A tyrosine on a loop is the most distinctive residue of this binding site, lying beside strands that carry hydrophobic side chains and an arginine. The target is an S1 motif domain-containing protein from the Terrabacteria group, possibly shown as just one domain, and the binder is a helical, 70-residue minibinder.

Target: MKINDQIVCKITGIQSYGVFVTYEDYIGLIHISEVSDQFVSSIEEILCVGDEVETVVLEIDEENKRLKLSYKQAHPINPRIQKMVKIKIGFHSLSKALPHWIEKAKK

Starting binder: PSAFERLRALIARMLRYFRESGARIPGGMSVREFEIEGDMTLELAERDPRIAREALRDYRRMWREARAAN

In silico complex, binder last:
Amino acid sequence: MKINDQIVCKITGIQSYGVFVTYEDYIGLIHISEVSDQFVSSIEEILCVGDEVETVVLEIDEENKRLKLSYKQAHPINPRIQKMVKIKIGFHSLSKALPHWIEKAKK
Amino acid sequence: PSAFERLRALIARMLRYFRESGARIPGGMSVREFEIEGDMTLELAERDPRIAREALRDYRRMWREARAAN
């Protein structure tokens, strides 16, 4: 395992500042800024404890068995697809999933 | 005391409680996992007072849940 590897982790905790995961004997943290480029009002709407998720390794602390990870780098949102999703799903449903960044984009 | 200092004190109290009592940690994590997650949280919170305040709220909620279960 090295920096920039893509690994599948198990979610063990969801906090307002990030998502904790495990991978082998490592404990990882996905900082909230690495979940999405946009504000996320509720991480639980897209991620659940017990789920397996693909992440990109940002930093490895071998001595302490800790990882820093990115969810958004493993799940990039294409601007064209993002626009299409907004049209297809409608405002109310999408605002529940991605409320703040959709509202900011309309300005 | 700052939100960071309050957070650090709370995490230390919770860790001591879980080690000494053997009480179940909410979410089913081990004491080792709780300690490491706490250390990682404190590293973020030390540099960002917003994270310190958010984490303090989250840890206080966890603490209430742990005490209510016992």

All structures and outcomes here are computed, with no affinity measurements behind them. The binder's second helix lies across the target's strands, reaching Phe20, Ile27, Leu29 and Arg66, while its third helix meets the loop bearing Ser16 and Tyr17. Each round alters the incumbent, the best design so far, and is judged against it.

Round 1 combines E33Y, I36L and E37D in the second helix and is predicted to destabilize the complex greatly. In the incumbent, Glu33 and Ile36 rest on the target's Ile27, while Glu37 hydrogen-bonds to its Thr12. The variant has no reliable docking. A bulky ring, altered branching or a shorter acid could each spoil the fit, and the starting design stays.

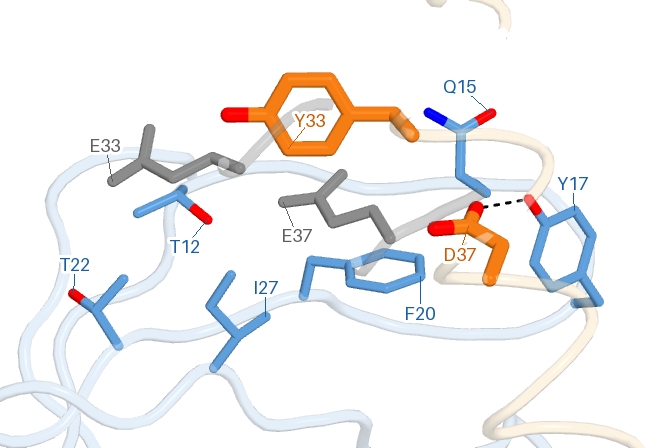
E37D and E33Y near the target's Thr12, Phe20 and Ile27, with old side chains gray, new ones orange and target residues blue. The close-ups each come from a single predicted structure, whose polar contacts are dashed; the text goes by what most predictions agree on, which may be fewer bonds.

Round 2 tries R50Q in the third helix, and predicted binding is essentially unchanged. Neither arginine nor glutamine keeps a lasting contact with the target, so the charge seems dispensable. The incumbent keeps Arg50.

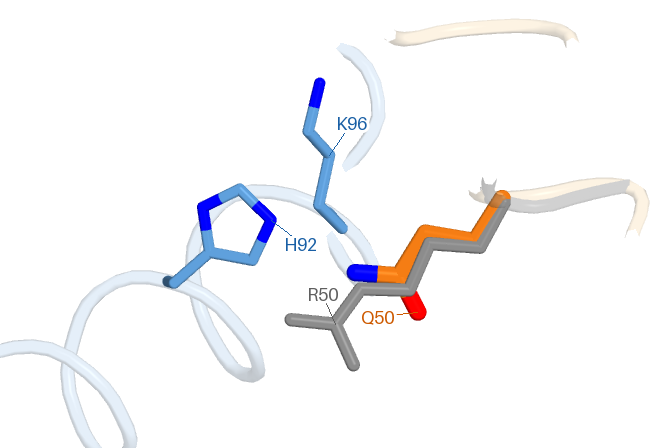
R50Q with the target's His92 and Lys96, the old binder overlaid on the new pose.

Round 3 brings E43L, R57F and Y59R, which together are predicted to diminish binding sharply. The binder's Glu43, in the second helix, forms a salt bridge with the target's Arg66, something leucine cannot do. Arg57 and Tyr59 only graze the target's loop. The lost charge pair is a plausible cause, but no dependable pose remains to examine.

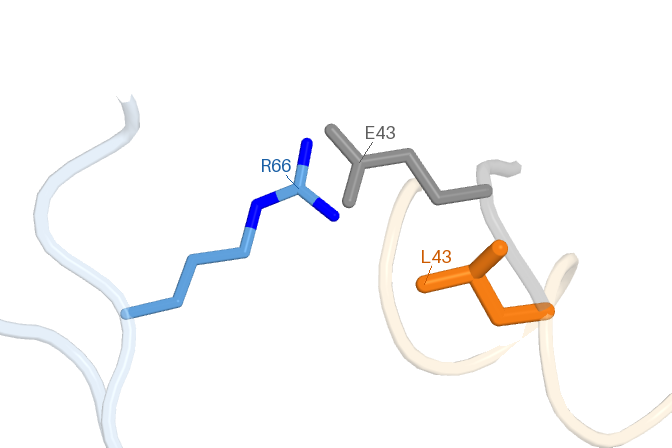
E43L beside the target's Arg66.

Round 4 makes E43S alone and is predicted to destabilize the complex. Serine is short and neutral, unable to replace a carboxylate reaching out to the target's Arg66. The model no longer places the binder with confidence, suggesting that the salt bridge helps hold it in position.

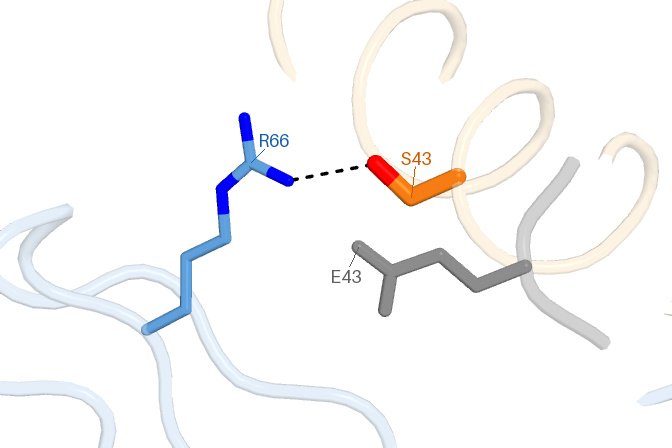
E43S beside the target's Arg66.

Round 5's change, M40V, is predicted to diminish binding. From the second helix, Met40 lies against the target's Phe20, Gly28, Leu29 and Arg66. Glycine leaves room that a long, flexible side chain can fill. Valine probably falls short, and the docking becomes uncertain.

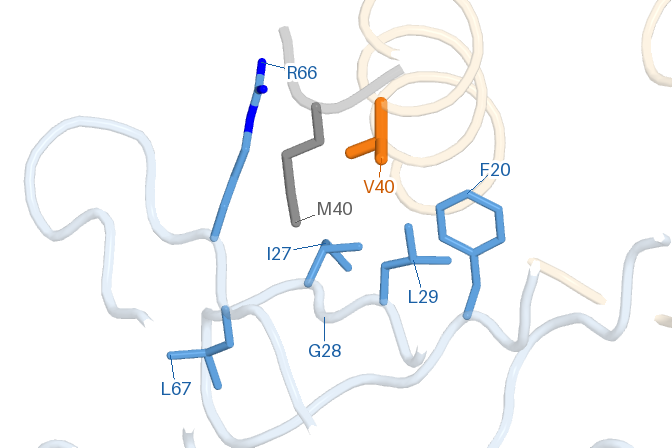
M40V among the target's Phe20, Gly28, Leu29 and Arg66.

In round 6, R32W, E37L and D58E are predicted to destabilize the complex severely. The binder's Arg32 only brushes the target, but Glu37 hydrogen-bonds to Thr12, and Asp58, in the third helix, to Ser16. Leucine cannot make such a bond, and a longer acid may overshoot its partner. Without a credible pose, the blame stays shared.

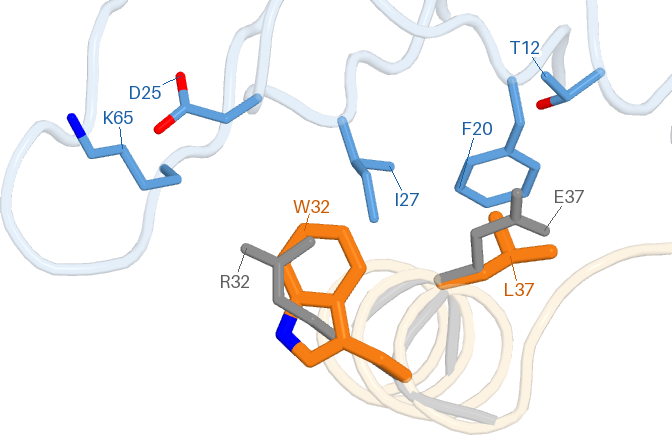
E37L and R32W near the target's Thr12, Phe20, Asp25 and Ile27, with the variant overlaid on the earlier pose.

Round 7 shortens a third-helix acid with E54D, leaving predicted binding about level. Glutamate skims the target's Ser16 and Tyr17, and aspartate skims only Ser16. Little seems to depend on so light a touch, and the change is not adopted.

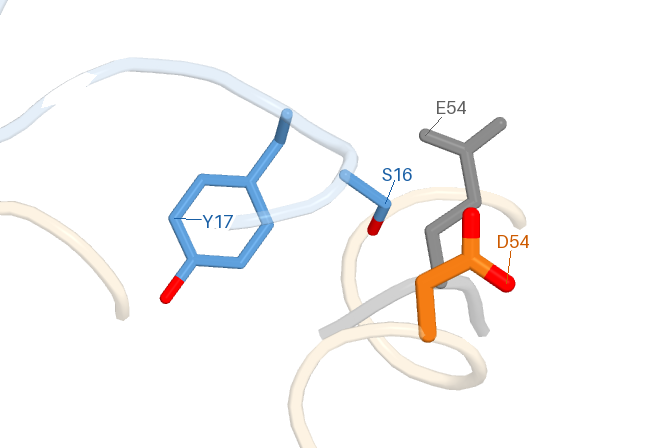
E54D near the target's Ser16 and Tyr17.

Round 8 isolates I36L, which is predicted to diminish binding. The binder's Ile36 nestles against the target's Ile27 and Arg66, whereas the leucine variant finds no convincing placement. These side chains are equal in size, but isoleucine branches nearer the backbone, so shape probably matters here.

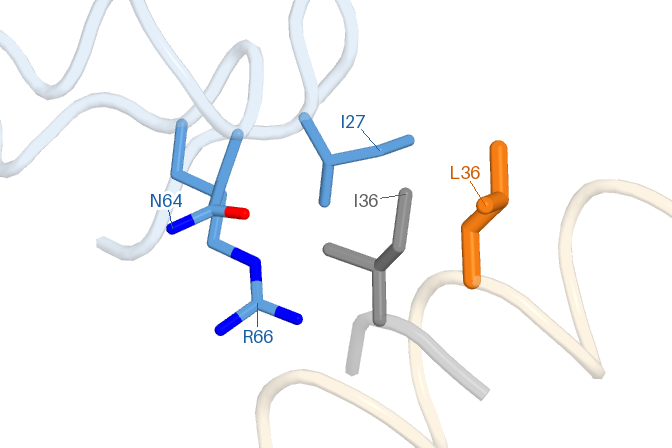
I36L near the target's Ile27, Asn64 and Arg66.

Round 9 groups M40W, R61Q and M62Y and is predicted to destabilize the complex. Tryptophan puts rigid rings where methionine adapts to the surface around the target's Gly28. Arg61 and Met62, in the third helix, scarcely reach the target's Gln15. Crowding at position 40 could explain the uncertain docking, though the other changes may contribute.

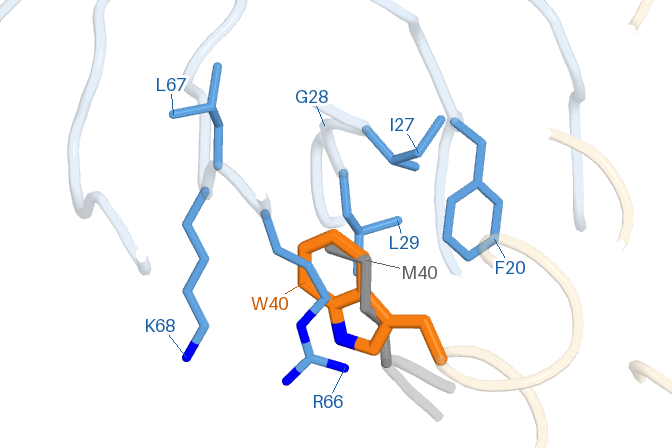
M40W among the target's Phe20, Ile27, Leu29 and Arg66.

Round 10 tests R61L, and the change is predicted to diminish binding. The binder loses its well-defined pose, although Arg61 has only a glancing contact with the target's Gln15. The contacts do not explain this result.

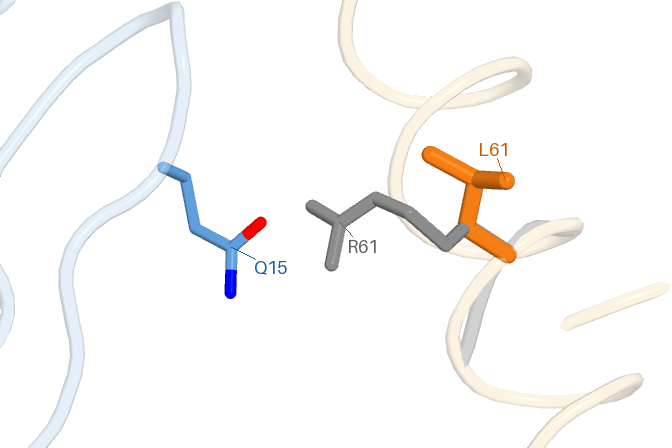
R61L near the target's Gln15, with the variant overlaid on the earlier pose.

Round 11 introduces D58H, which is predicted to boost binding greatly. Asp58 hydrogen-bonds to the target's Ser16, including its backbone. Histidine instead hydrogen-bonds to the target's Gln15 and lies against it. A polar ring offers both a bonding partner and a flat surface, which may explain the gain. Elsewhere, the binder's Glu37 and Thr41 lose their hydrogen bonds to Thr12 and Tyr17, so a better design need not preserve every bond. This variant becomes the incumbent.

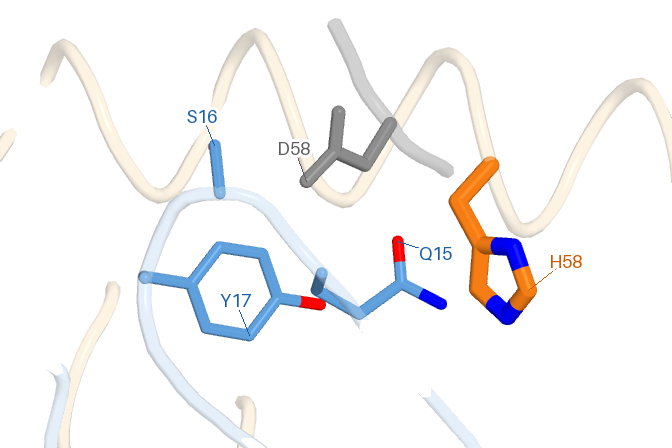
D58H beside the target's Gln15, Ser16 and Tyr17.

Round 12 joins S21D, I36V and E54D, and the set is predicted to stabilize the complex. Position 21, in the first helix, stays clear of the target. Val36 retains isoleucine's early branching and its contacts with the target's Ile27 and Arg66. Glu54 by now hydrogen-bonds to the target's Ser16 and leans on Tyr17, and aspartate does likewise. The binder's Met40 loses a contact with Ile27. Nothing here clearly accounts for the gain, and all three changes carry forward.

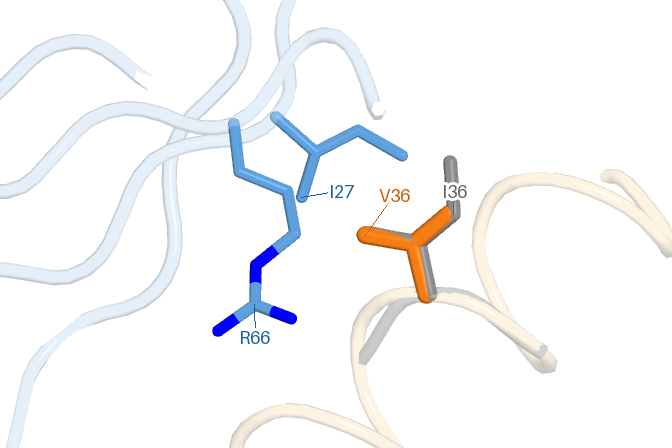
I36V with the target's Ile27 and Arg66, the old binder overlaid on the new pose.

In round 13, M40H, E43L and A55F are predicted to diminish binding drastically. The changes put a polar ring in Met40's largely hydrophobic seat, remove the acid facing the target's Arg66, and add bulk where the third helix's Ala55 meets the target's Tyr17. Any of these might explain why no trustworthy pose emerges.

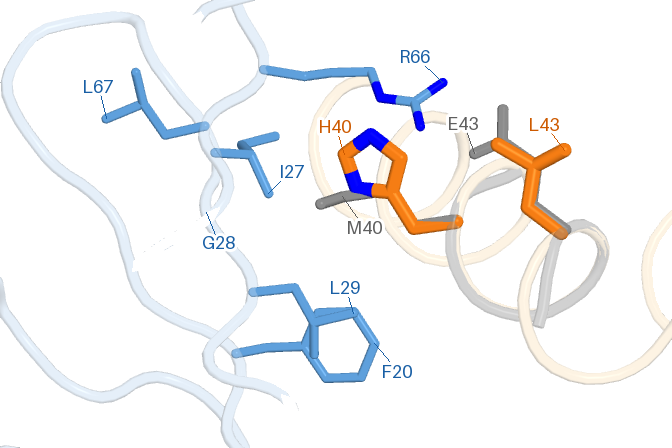
M40H and E43L near the target's Phe20, Leu29 and Arg66, with the variant overlaid on the earlier pose.

Round 14 alters the second helix with D39V, E43Q and L44T, and is predicted to destabilize the complex greatly. Both acids near the target's Arg66 disappear, the marginal Asp39 and the salt-bridging Glu43. Threonine is also smaller and more polar than Leu44, which covers the target's Leu29 and His31. The docking is unresolved, perhaps because charge pairing and packing suffer together.

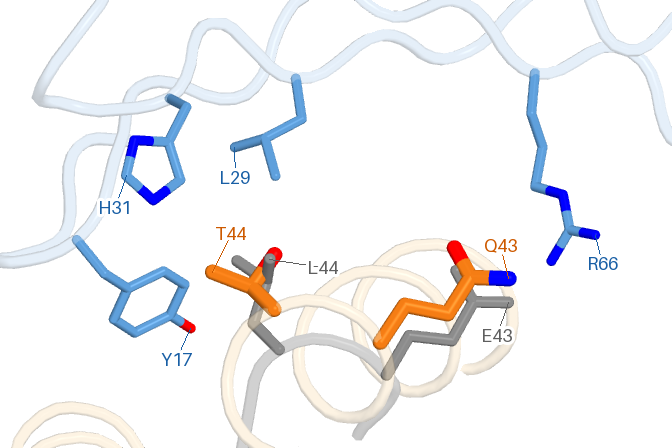
L44T and E43Q near the target's Tyr17, Leu29, His31 and Arg66.

Round 15 makes D39E, with no appreciable effect on predicted binding. The binder's aspartate just reaches the target's Arg66, and the longer glutamate has no persistent contact. That slight touch appears expendable, and the incumbent stands.

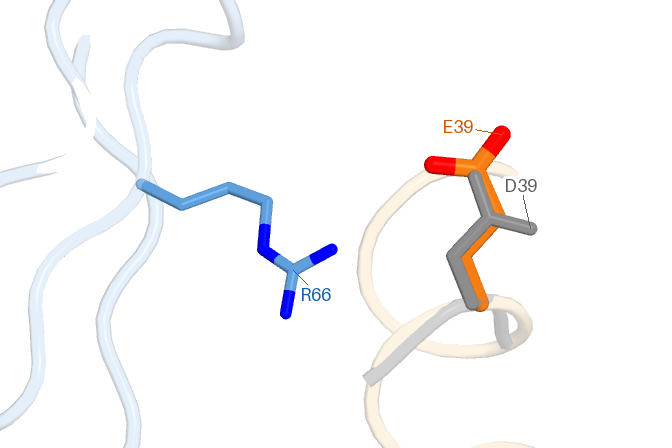
D39E near the target's Arg66.

Round 16 combines E33Q, A55G and Y59N, and the complex is predicted to be about as stable as before. Gln33 keeps glutamate's contact with the target's Ile27 and adds packing and a hydrogen bond at Thr12. Gly55 and Asn59 lose touch with the target's Tyr17, while the binder's Thr41 regains its bond to it. Gains and losses may cancel, and none of the changes is kept.

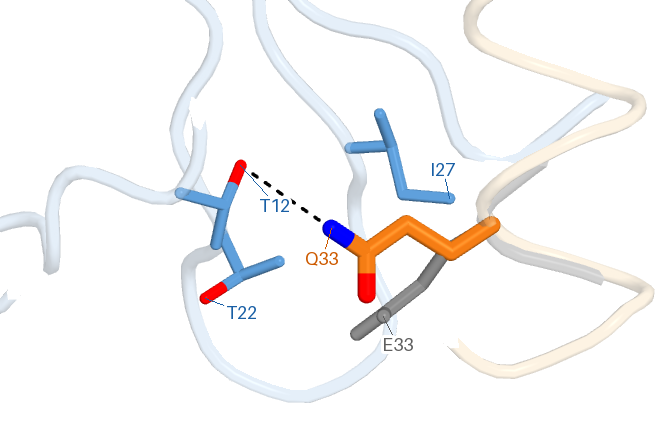
E33Q near the target's Thr12, Thr22 and Ile27.

Round 17's changes, V36Q, R50M and A55I, are predicted to diminish binding steeply. Glutamine brings a polar group to where valine meets the target's Ile27, and isoleucine may crowd the target's Tyr17 where alanine fits. Arg50 has no regular contact to lose. With the placement uncertain, these explanations remain tentative.

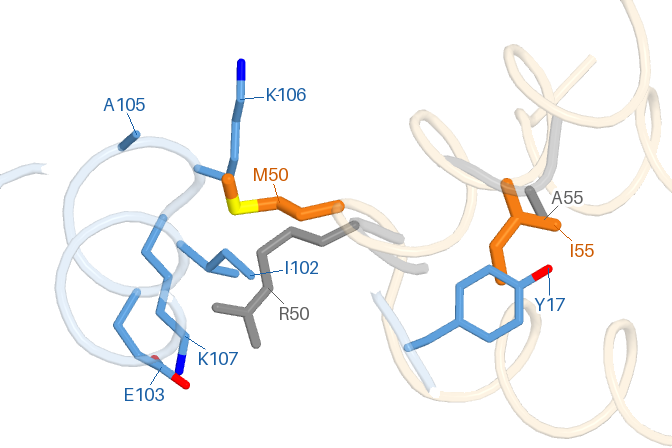
R50M and A55I with the target's Tyr17, Ile102 and Lys106, the variant overlaid on the earlier pose.

Round 18 takes E43Q by itself and is predicted to destabilize the complex severely. Glutamine has nearly the shape of glutamate but no charge, and the salt bridge to the target's Arg66 dwindles to a faint contact. The binder's Asp39 pairs with Arg66 instead, without rescuing the design. This suggests that the arginine needs an acid at position 43 specifically.

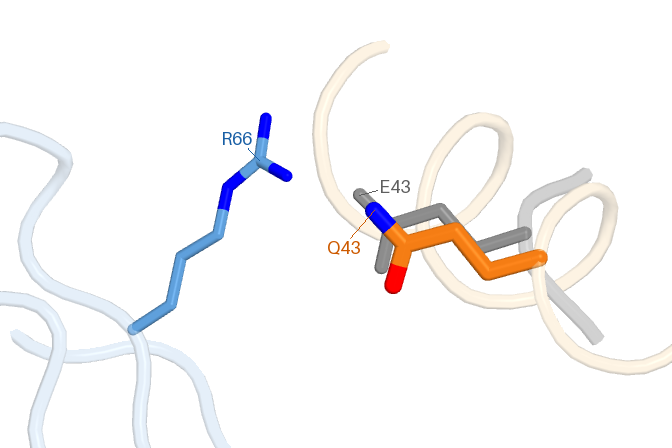
E43Q beside the target's Arg66.

Round 19 brings I11R, E20D and E37R, which are predicted to boost binding. Positions 11 and 20, in the first helix, make no lasting target contact before or after. Arg37 lies on the target's Phe20 as glutamate does, and adds a hydrogen bond to the backbone of Thr12. The binder's Glu33 also gains a bond to Thr12. Arginine's long stem and hydrogen-donating tip seem well suited here, although the credit belongs to the set, which is adopted.

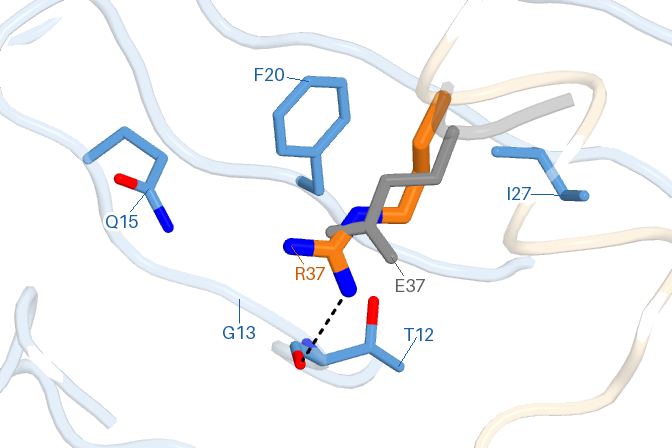
E37R near the target's Thr12, Gly13 and Phe20.

This design is the best overall, carrying I11R, E20D, S21D, I36V, E37R, E54D and D58H. Its interface is modelled with confidence, and it is predicted to bind far better than the starting design.

Final binder: PSAFERLRALRARMLRYFRDDGARIPGGMSVREFEVRGDMTLELAERDPRIARDALRHYRRMWREARAAN

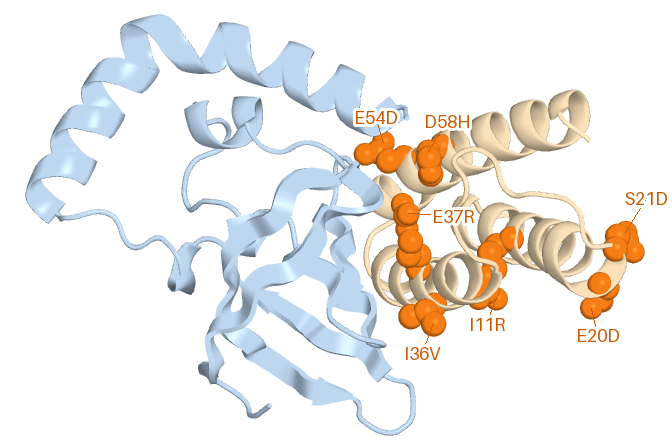
The final complex, with the target pale blue, the binder pale orange and side chains that differ from the start as orange spheres.

The predictions favor a second helix that offers this target hydrophobic packing and a well-placed acid. Flexible Met40 spans the target's Phe20, Ile27, Gly28 and Leu29, flanked by an early-branching valine or isoleucine at binder position 36 and by Leu44 over Leu29 and His31. Glu43 supplies the negative charge for the target's Arg66, while Glu33 and Arg37 hydrogen-bond to its Thr12.

Along the third helix, the clearest predicted gain comes from His58, a polar ring against the target's Gln15. Asp54 bonds to the target's Ser16, and Ile51 and a small Ala55 join the second helix's Thr41 around Tyr17. The predictions argue against neutralizing position 43, shortening Met40, or placing leucine at 36 or 61. Rings at 40 and bulk at 55 also look unfavorable, though that evidence comes only from combined changes.